# An antibody Fv against the DNA-entry nuclease of Paenibacillus dendritiformis

The most distinctive residue of this site is the isoleucine that ends the target chain, offering both a greasy side chain and an exposed stretch of backbone. The target is the DNA-entry nuclease of Paenibacillus dendritiformis, or possibly one domain of it, and the binder is an antibody Fv. All structures and outcomes here come from computation, and none has been checked at the bench.

Target sequence: MEQPIEYDSTGMMKYHPDYHPKRGEAYTDEELCYLAKFYKFDGKESISLALDRPGSSVQKRYIQLAKSGLLEHYRKLDFYI

Starting Fv: VH: EVQLVESGGGLVQPGGSLRLSCAASEFLSDKEFMSWVRQAPGKGLEWVSVIKHDGDTRYADSVKGRFTISRDSSKNTLYLQMNSLRAEDTAVYYCARLDSLGYFDYWGQGTLVTVSS VL: DIQMTQPPSPLFASVGDRVTITCRASQSVGSFLAWYQQKPGKAPKLLIYKASTLQSGVPSRFSGSGSETEFTLTISSLQPDDFATYYCQQGRSRHLTFGQGTKVEIK

In silico complex, binder last:
Amino acid sequence: MEQPIEYDSTGMMKYHPDYHPKRGEAYTDEELCYLAKFYKFDGKESISLALDRPGSSVQKRYIQLAKSGLLEHYRKLDFYI
Amino acid sequence: EVQLVESGGGLVQPGGSLRLSCAASEFLSDKEFMSWVRQAPGKGLEWVSVIKHDGDTRYADSVKGRFTISRDSSKNTLYLQMNSLRAEDTAVYYCARLDSLGYFDYWGQGTLVTVSS
Amino acid sequence: DIQMTQPPSPLFASVGDRVTITCRASQSVGSFLAWYQQKPGKAPKLLIYKASTLQSGVPSRFSGSGSETEFTLTISSLQPDDFATYYCQQGRSRHLTFGQGTKVEIK
Repeated sequence: MEQPIEYDSTGMMKYHPDYHPKRGEAYTDEELCYLAKFYKFDGKESISLALDRPGSSVQKRYIQLAKSGLLEHYRKLDFYI
Repeated sequence: EVQLVESGGGLVQPGGSLRLSCAASEFLSDKEFMSWVRQAPGKGLEWVSVIKHDGDTRYADSVKGRFTISRDSSKNTLYLQMNSLRAEDTAVYYCARLDSLGYFDYWGQGTLVTVSS
Repeated sequence: DIQMTQPPSPLFASVGDRVTITCRASQSVGSFLAWYQQKPGKAPKLLIYKASTLQSGVPSRFSGSGSETEFTLTISSLQPDDFATYYCQQGRSRHLTFGQGTKVEIK
């Protein structure tokens, strides 16, 4: 039986190995570019599925980029539309 | 479900201009990526331009400086202003919705632009 | 720009065949790869996005696989409705590009 999809109290998908295969792996510049460009518009769940990482991970990483002043640096990279 | 309908195609001479329109059957928010994709007769698909969530625009190199994408949210309409047209711009022009993952989930039926002397 | 290459057309097949269409990228596109079906006189229709995710309403006989530079669209049992041209398209770069298409024709 496949692992069931589970959700936390906010409705966010909990860790699931079929949807979050990159959990725990370091972020690449390319992934940080995607995150910086689209997090505000697509939201945590969409970014989670796009990057194959848990929603809590992508949210935390976005906040870290914002606090470090790195959002614009990554938004200028030559990946994605 | 969004339905997209293009109009404004026709015959035009090289160096001329045309303005294409794309009407949506449902409200399109300013937050959606909208794009033009073209297909020359008997040929493959070529991305032309996009207008993004924040109003930023991008263009294929082949049309940059000649074409301008825009939208009017009050009319629920996407536009492509095409100037300095060349024979190689002859194509069916589709409007399409683009996702940030870089794929087109809804397409119009297309409008034919013929650039010929 | 990232060049997307598909095998030469046409690909001849019979109803019931397993059909495999390949797509190669000149640079890695990660999993940012989509497949479209187009019939004559019609707009393209999205089949697969993110390399392997089936679009809603698309029959389950369609599947996608691959990553980075090599991708495959598979039709497990070709149906009469599946004779069409298939395009791959990368979404990794800021300039989107399509393969030149692979036409599936009746044998």

Antibody residues are labelled VH or VL and numbered sequentially along each chain; residues without a chain label belong to the target. The site combines a helical surface, including Tyr34, Phe38, Phe41 and Asp42, with a tail running from Asp78 to Ile81. Each design is built on the best one so far, the working design, and compared with it.

## CDR-H3 and the helical surface

What happens with VH p.Leu101Phe?

Prediction: computed binding goes down. VH Leu101, in CDR-H3, rests against Tyr34 and Ala50, whereas phenylalanine keeps only Ala50. An aromatic ring might seem a natural partner for tyrosine, but this one is probably too bulky to settle beside it.

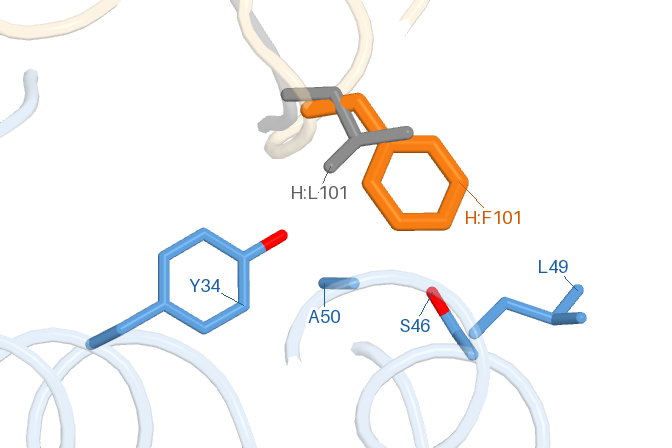
VH p.Leu101Phe near Tyr34, Leu49 and Ala50, with the old side chain in gray, the new one in orange and target residues in blue. The close-ups each come from a single predicted structure, whose polar contacts are dashed; only those that persist from model to model count as bonds in the text.

How does the Fv respond to VH p.Leu98Ser/p.Ser100Gly?

Prediction: the pair strongly destabilizes the modelled complex. In the working design, VH Leu98 touches Ile81, while VH Ser100 hydrogen-bonds to Tyr34 and Asp42 and lies against Phe38. The swaps remove a hydrophobic group and a bonding hydroxyl together. Either loss could matter, and no reliable pose emerges to separate them.

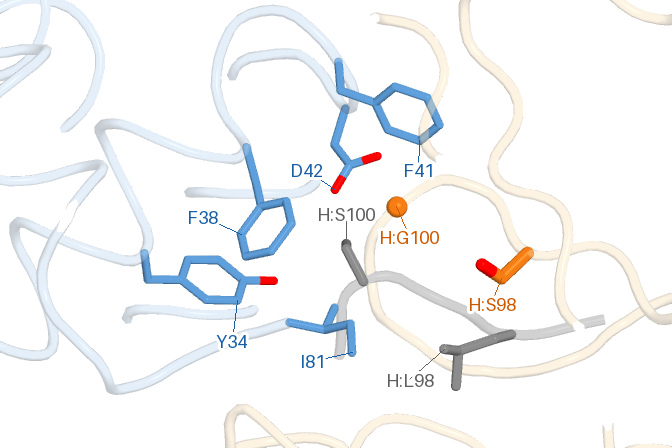
VH p.Leu98Ser/p.Ser100Gly, shown with Tyr34, Phe38, Asp42 and Ile81.

## The loops around the tail

What follows from VH p.Phe33Val/VL p.Ser93Phe?

Prediction: this design is inferior by the score. VH Phe33, in CDR-H1, bridges Phe38 and Ile81, while VL Ser93, in CDR-L3, only grazes Tyr80 and Ile81. Valine may be too short to span that gap, or the new ring may crowd the tail. The placement of the Fv is too uncertain to tell.

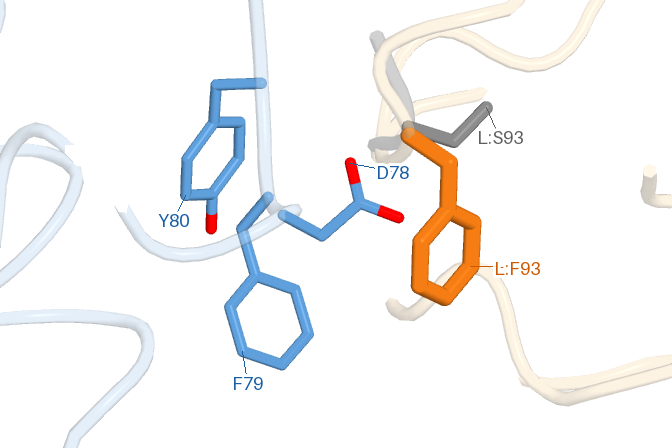
VL p.Ser93Phe beside Asp78, Phe79 and Tyr80.

Where does VH p.Ser100Asn/VL p.Gly91Arg lead?

Prediction: computed binding falls. VH Asn100 still touches Asp42 but lacks the serine's two hydrogen bonds and its Phe38 contact. VL Gly91 in CDR-L3 scarcely reached Tyr80, and its arginine replacement now packs against Tyr34 and hydrogen-bonds to it.

Elsewhere, VH Leu98 leaves Ile81, VH Leu101 leaves Ala50, and VL Lys50 loses its bond to the Ala50 backbone. The new bond apparently fails to pay for so much disturbance.

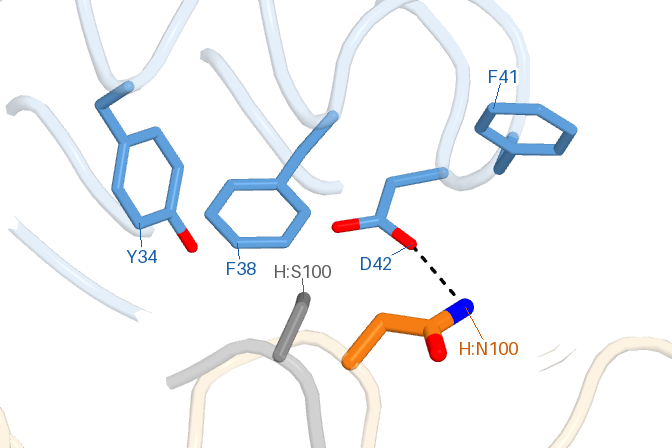
VH p.Ser100Asn with Tyr34, Phe38, Phe41 and Asp42.

What is the effect of VH p.Phe33Glu/VL p.Arg94Phe?

Prediction: computed binding drops sharply. Glutamate puts a charge where VH Phe33 met two nonpolar side chains, and phenylalanine removes the salt bridge between VL Arg94 of CDR-L3 and Asp78. Burying a carboxylate is usually costly, but without a dependable pose neither swap can be singled out.

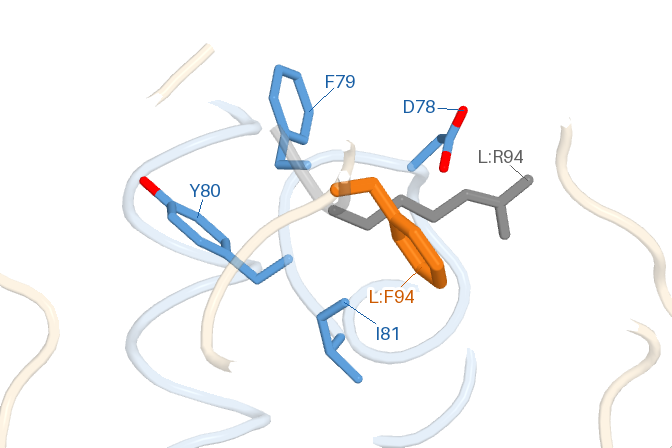
VL p.Arg94Phe alongside the tail from Asp78 to Ile81.

How does VH p.Lys52His/VL p.Ser93Asn fare?

Prediction: it is far inferior by the score. VH Lys52, in CDR-H2, lies along Ile81 and hydrogen-bonds to its backbone, a job suited to a long, flexible side chain with a charged tip. Histidine is shorter and mostly neutral, so it may not manage both. VL Ser93 changes too, however, and the model finds no convincing arrangement.

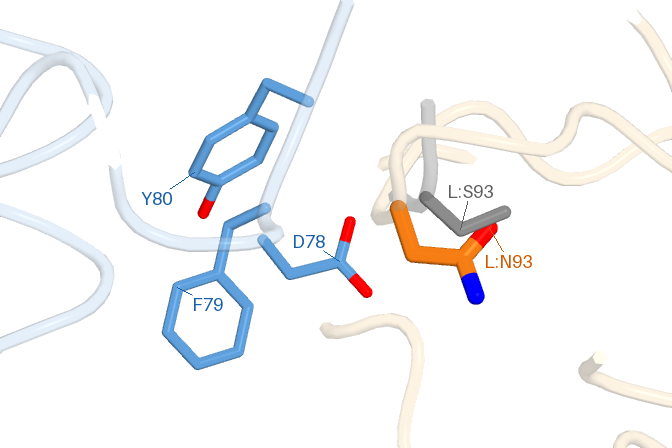
VL p.Ser93Asn near Asp78, Phe79 and Tyr80.

What does VH p.Phe33Trp/VL p.Gly91Leu do?

Prediction: the modelled complex is greatly destabilized. Both swaps add bulk, one where VH Phe33 already meets Phe38 and Ile81, the other where VL Gly91 sits at the edge of Tyr80. Overcrowding is a reasonable guess, though there is no trustworthy structure to confirm it.

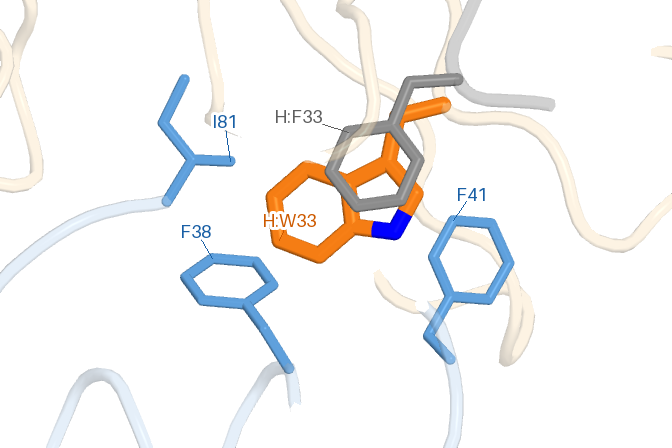
VH p.Phe33Trp with Phe38, Phe41 and Ile81.

What about VL p.Ser93Thr on its own?

Prediction: computed binding goes down. Threonine keeps the hydroxyl, adds a methyl group, and brushes Tyr80 and Ile81 as lightly as serine does. The contacts do not explain the loss.

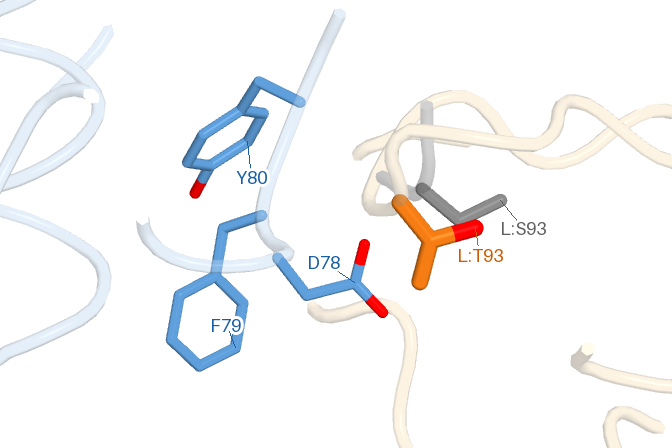
VL p.Ser93Thr next to Asp78, Phe79 and Tyr80.

What comes of VH p.Arg58Tyr/VL p.Gly91Tyr?

Prediction: the design is inferior by the score. VH Arg58, in CDR-H2, packs against Ile81 but sits near the like-charged Lys37. Tyrosine could relieve that repulsion, yet it arrives with a second large ring in place of VL Gly91. No pose is well supported, so the value of removing the charge stays unknown.

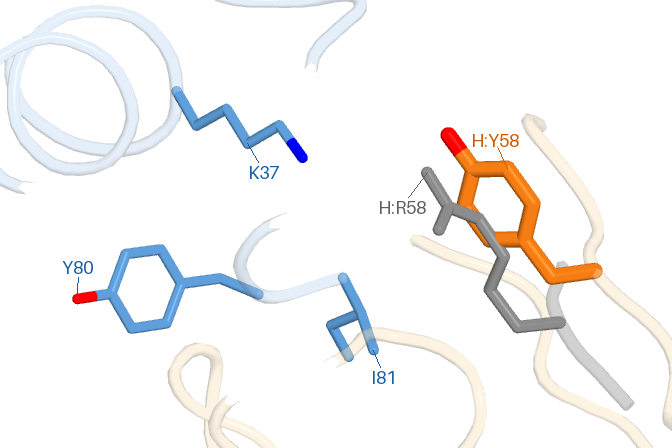
VH p.Arg58Tyr with Lys37, Tyr80 and Ile81.

## The aromatic cluster and its polar rim

What does VH p.Leu101Pro bring?

Prediction: computed binding goes up, and this becomes the working design. Leucine touched Tyr34 and Ala50; proline gives up Ala50 and nestles among Tyr34, Phe38 and Tyr80, reaching both helix and tail. The gain comes even though VH Ser100 loses its hydrogen bond to Tyr34.

Proline's compact ring packs well against aromatic faces and also restrains the loop backbone. That may be why it suits a spot where the larger phenylalanine does not.

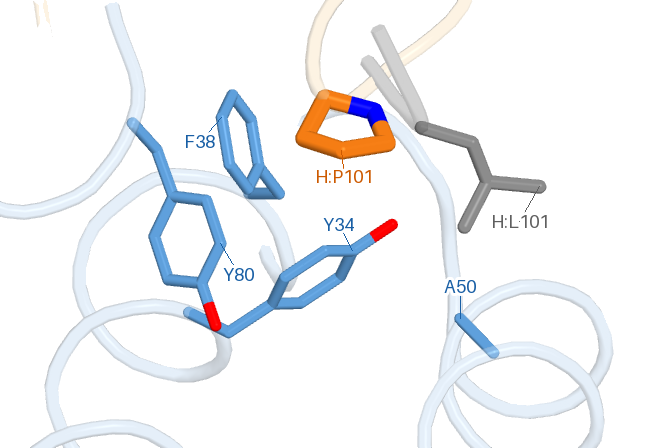
VH p.Leu101Pro with Tyr34, Phe38, Ala50 and Tyr80.

With that proline in place, what happens on adding VH p.Ser100Glu/VL p.Lys50Phe?

Prediction: a large destabilization of the modelled complex. VH Ser100 touches Phe38 and bonds to Asp42, so glutamate would bring one acid up to another. VL Lys50, in CDR-L2, bonds to the backbone of Leu49 and Ala50 and forms a salt bridge with Asp52, none of which a phenyl ring can do. Both explanations are plausible, but no firm pose is available to test them.

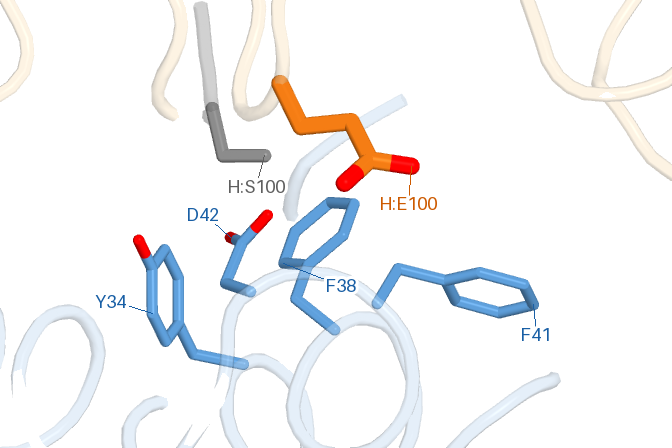
VH p.Ser100Glu with Tyr34, Phe38, Phe41 and Asp42.

How does VL p.Ser93Asn behave alone in this background?

Prediction: it is inferior by the score. Serine only skims Tyr80 and Ile81, while asparagine packs against Asp78. VH Trp47 in the framework gains contact with Ile81 and VL Arg94 gains a backbone hydrogen bond to Tyr80, but VH Lys52 stops packing against Ile81. These mixed changes offer no clear cause, and they show that added contacts need not improve a design.

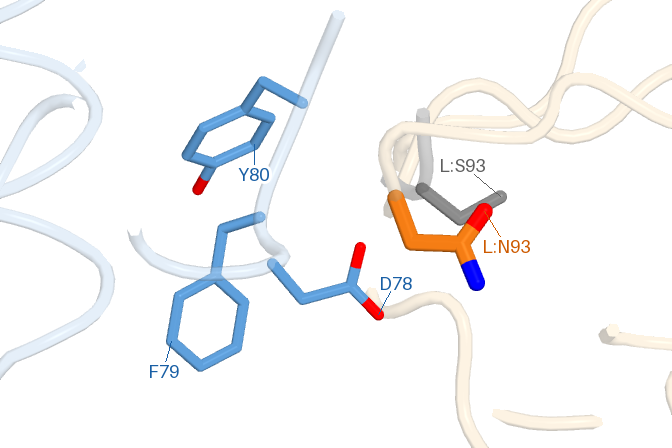
VL p.Ser93Asn with Asp78, Phe79 and Tyr80.

What is the result of VH p.Pro101Arg?

Prediction: computed binding goes down steeply. The ring that sat among Tyr34, Phe38 and Tyr80 gives way to a long, charged side chain, and the Fv no longer has a well-defined position. Taken with the leucine and phenylalanine results, this suggests a snug space that prefers something compact and nonpolar.

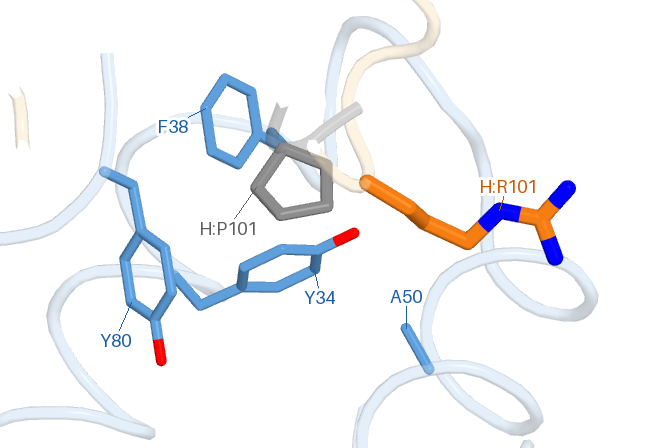
VH p.Pro101Arg among Tyr34, Phe38, Ala50 and Tyr80.

## CDR-L3 and the surroundings of Ile81

Where does VH p.Asp99Gln/VL p.Arg94Pro take the design?

Prediction: the pair stabilizes the modelled complex, and both swaps enter the working design. Just beforehand, VL Arg94 forms a salt bridge with Asp78 and bonds to the Lys76 backbone, but also lies near the positive Lys37. Proline trades all of this for packing along Asp78, Phe79 and Tyr80.

At VH position 99, in CDR-H3, neither aspartate nor glutamine touches the target consistently. The visible change is therefore at the proline, but removing the acid could also help, indirectly, against an acidic site. The credit belongs to the pair.

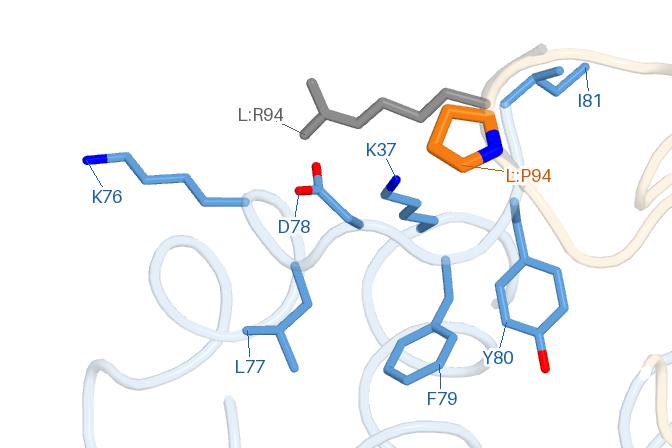
VL p.Arg94Pro with Lys37 and the stretch from Lys76 to Ile81.

What follows when VH p.Val50Leu/VL p.Pro94Met is added?

Prediction: the design is much inferior by the score. VH Leu50, in CDR-H2, touches Ile81 just as valine does, while VL Met94 keeps Asp78 but loses Phe79 and Tyr80. VH Pro101 gains a backbone hydrogen bond to Ile81, yet VL Lys50 loses both its Ala50 packing and its Asp52 salt bridge. Losses so far apart suggest that the Fv has shifted on the target.

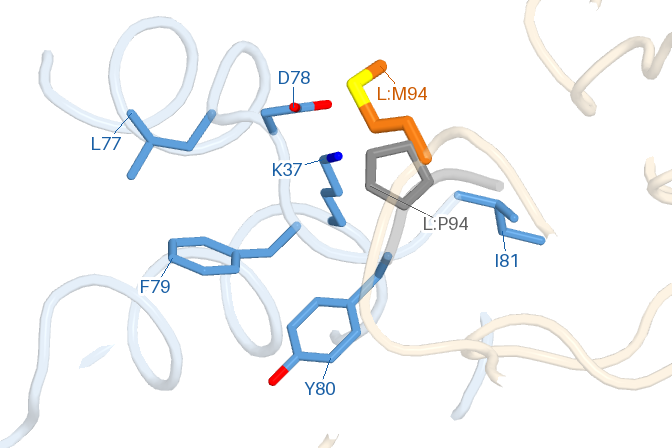
VL p.Pro94Met with Lys37 and the stretch from Leu77 to Ile81.

And VL p.Gly91Ala/p.Leu96Val?

Prediction: computed binding is essentially unchanged, so the working design stays. Alanine, like glycine, hardly meets Tyr80, and valine retreats from the Ile81 contact made by VL Leu96 in CDR-L3. Around Ile81, VH Trp47 gains packing and VH Pro101 a backbone hydrogen bond, while VH Lys52 loses packing. These small exchanges seem to cancel.

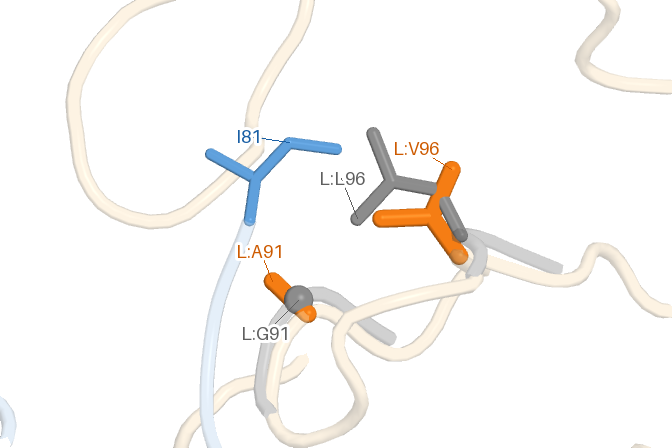
VL p.Gly91Ala/p.Leu96Val, shown with Ile81.

How does VH p.Val50Leu/p.Ser100Phe turn out?

Prediction: it severely destabilizes the modelled complex. Leucine lengthens a side chain already touching Ile81, and phenylalanine replaces the small VH Ser100 beside Phe38, removing the hydroxyl that bonds to Asp42. Crowding at either place could be responsible, but no credible pose is obtained.

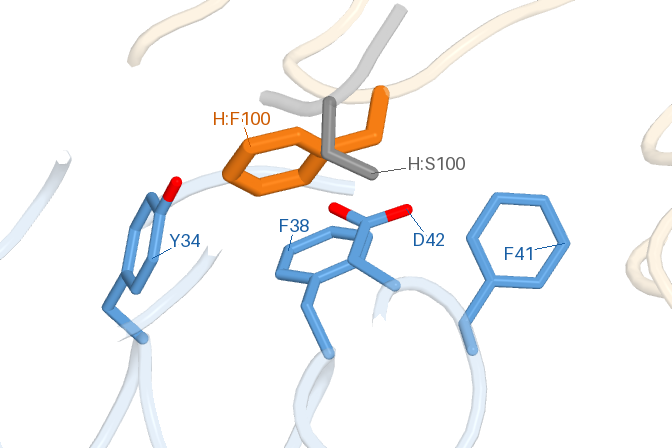
VH p.Ser100Phe with Tyr34, Phe38, Phe41 and Asp42.

What does VL p.Pro94Met do by itself?

Prediction: computed binding goes down. Methionine touches Asp78 and gains a backbone hydrogen bond to it, but again lacks proline's contacts with Phe79 and Tyr80. VL Lys50 also stops packing against Ala50. Proline's close fit to the aromatic tail seems worth more than the new bond. The drop is smaller than when VH p.Val50Leu is present too, which suggests that the leucine carries its own cost.

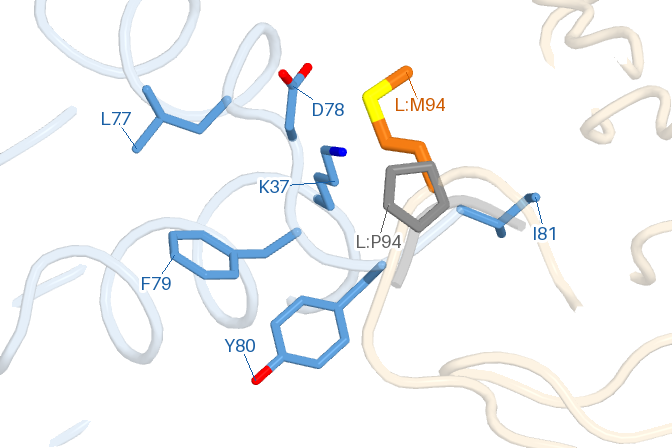
VL p.Pro94Met beside Lys37, Asp78, Phe79, Tyr80 and Ile81.

## What the target wants

The best design overall carries VH p.Asp99Gln/p.Leu101Pro and VL p.Arg94Pro. It is far superior to the start by the score, although its predicted interface is only moderately confident.

Final Fv: VH: EVQLVESGGGLVQPGGSLRLSCAASEFLSDKEFMSWVRQAPGKGLEWVSVIKHDGDTRYADSVKGRFTISRDSSKNTLYLQMNSLRAEDTAVYYCARLQSPGYFDYWGQGTLVTVSS VL: DIQMTQPPSPLFASVGDRVTITCRASQSVGSFLAWYQQKPGKAPKLLIYKASTLQSGVPSRFSGSGSETEFTLTISSLQPDDFATYYCQQGRSPHLTFGQGTKVEIK

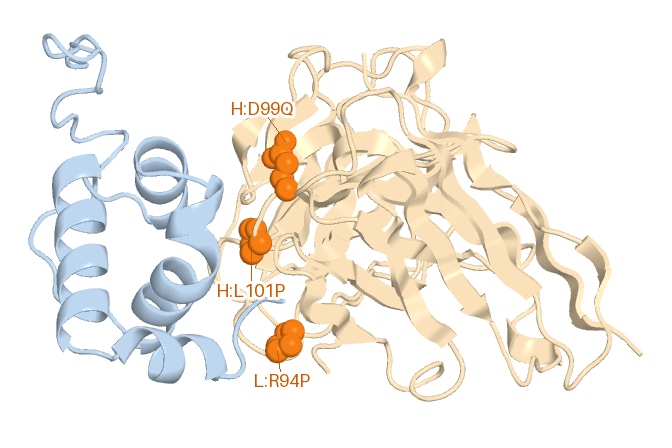
The whole final complex, with the target in pale blue, the binder in pale orange and side chains that differ from the start as orange spheres.

The predictions favor compact, rigid rings against this target's aromatic residues: VH Pro101 among Tyr34, Phe38 and Tyr80, and VL Pro94 along Asp78, Phe79 and Tyr80. They also favor keeping Ile81 enclosed by VH Phe33, VH Val50, VL Leu96 and the long side chains of VH Lys52 and VH Arg58. VL Phe32 on Tyr34 and Tyr80, and VH His53 on Phe41, extend the packing, though neither is varied here.

At the rim, the favored design keeps a small hydroxyl at VH Ser100 for Asp42, and positive charges at VL Lys50 for Asp52 and the untested VL Arg92 for Glu30. Support for retaining the rim and the Ile81 enclosure comes from modelled contacts and paired swaps, so it is less firm for any single position.

The predictions argue against phenylalanine or arginine at VH 101, methionine at VL 94, and threonine or asparagine in place of VL Ser93. More tentatively, they discourage leucine at VH 50, large residues at VL 91, and replacing VH Phe33 or VH Ser100. On this surface they favor a close fit over added bulk or an extra hydrogen bond.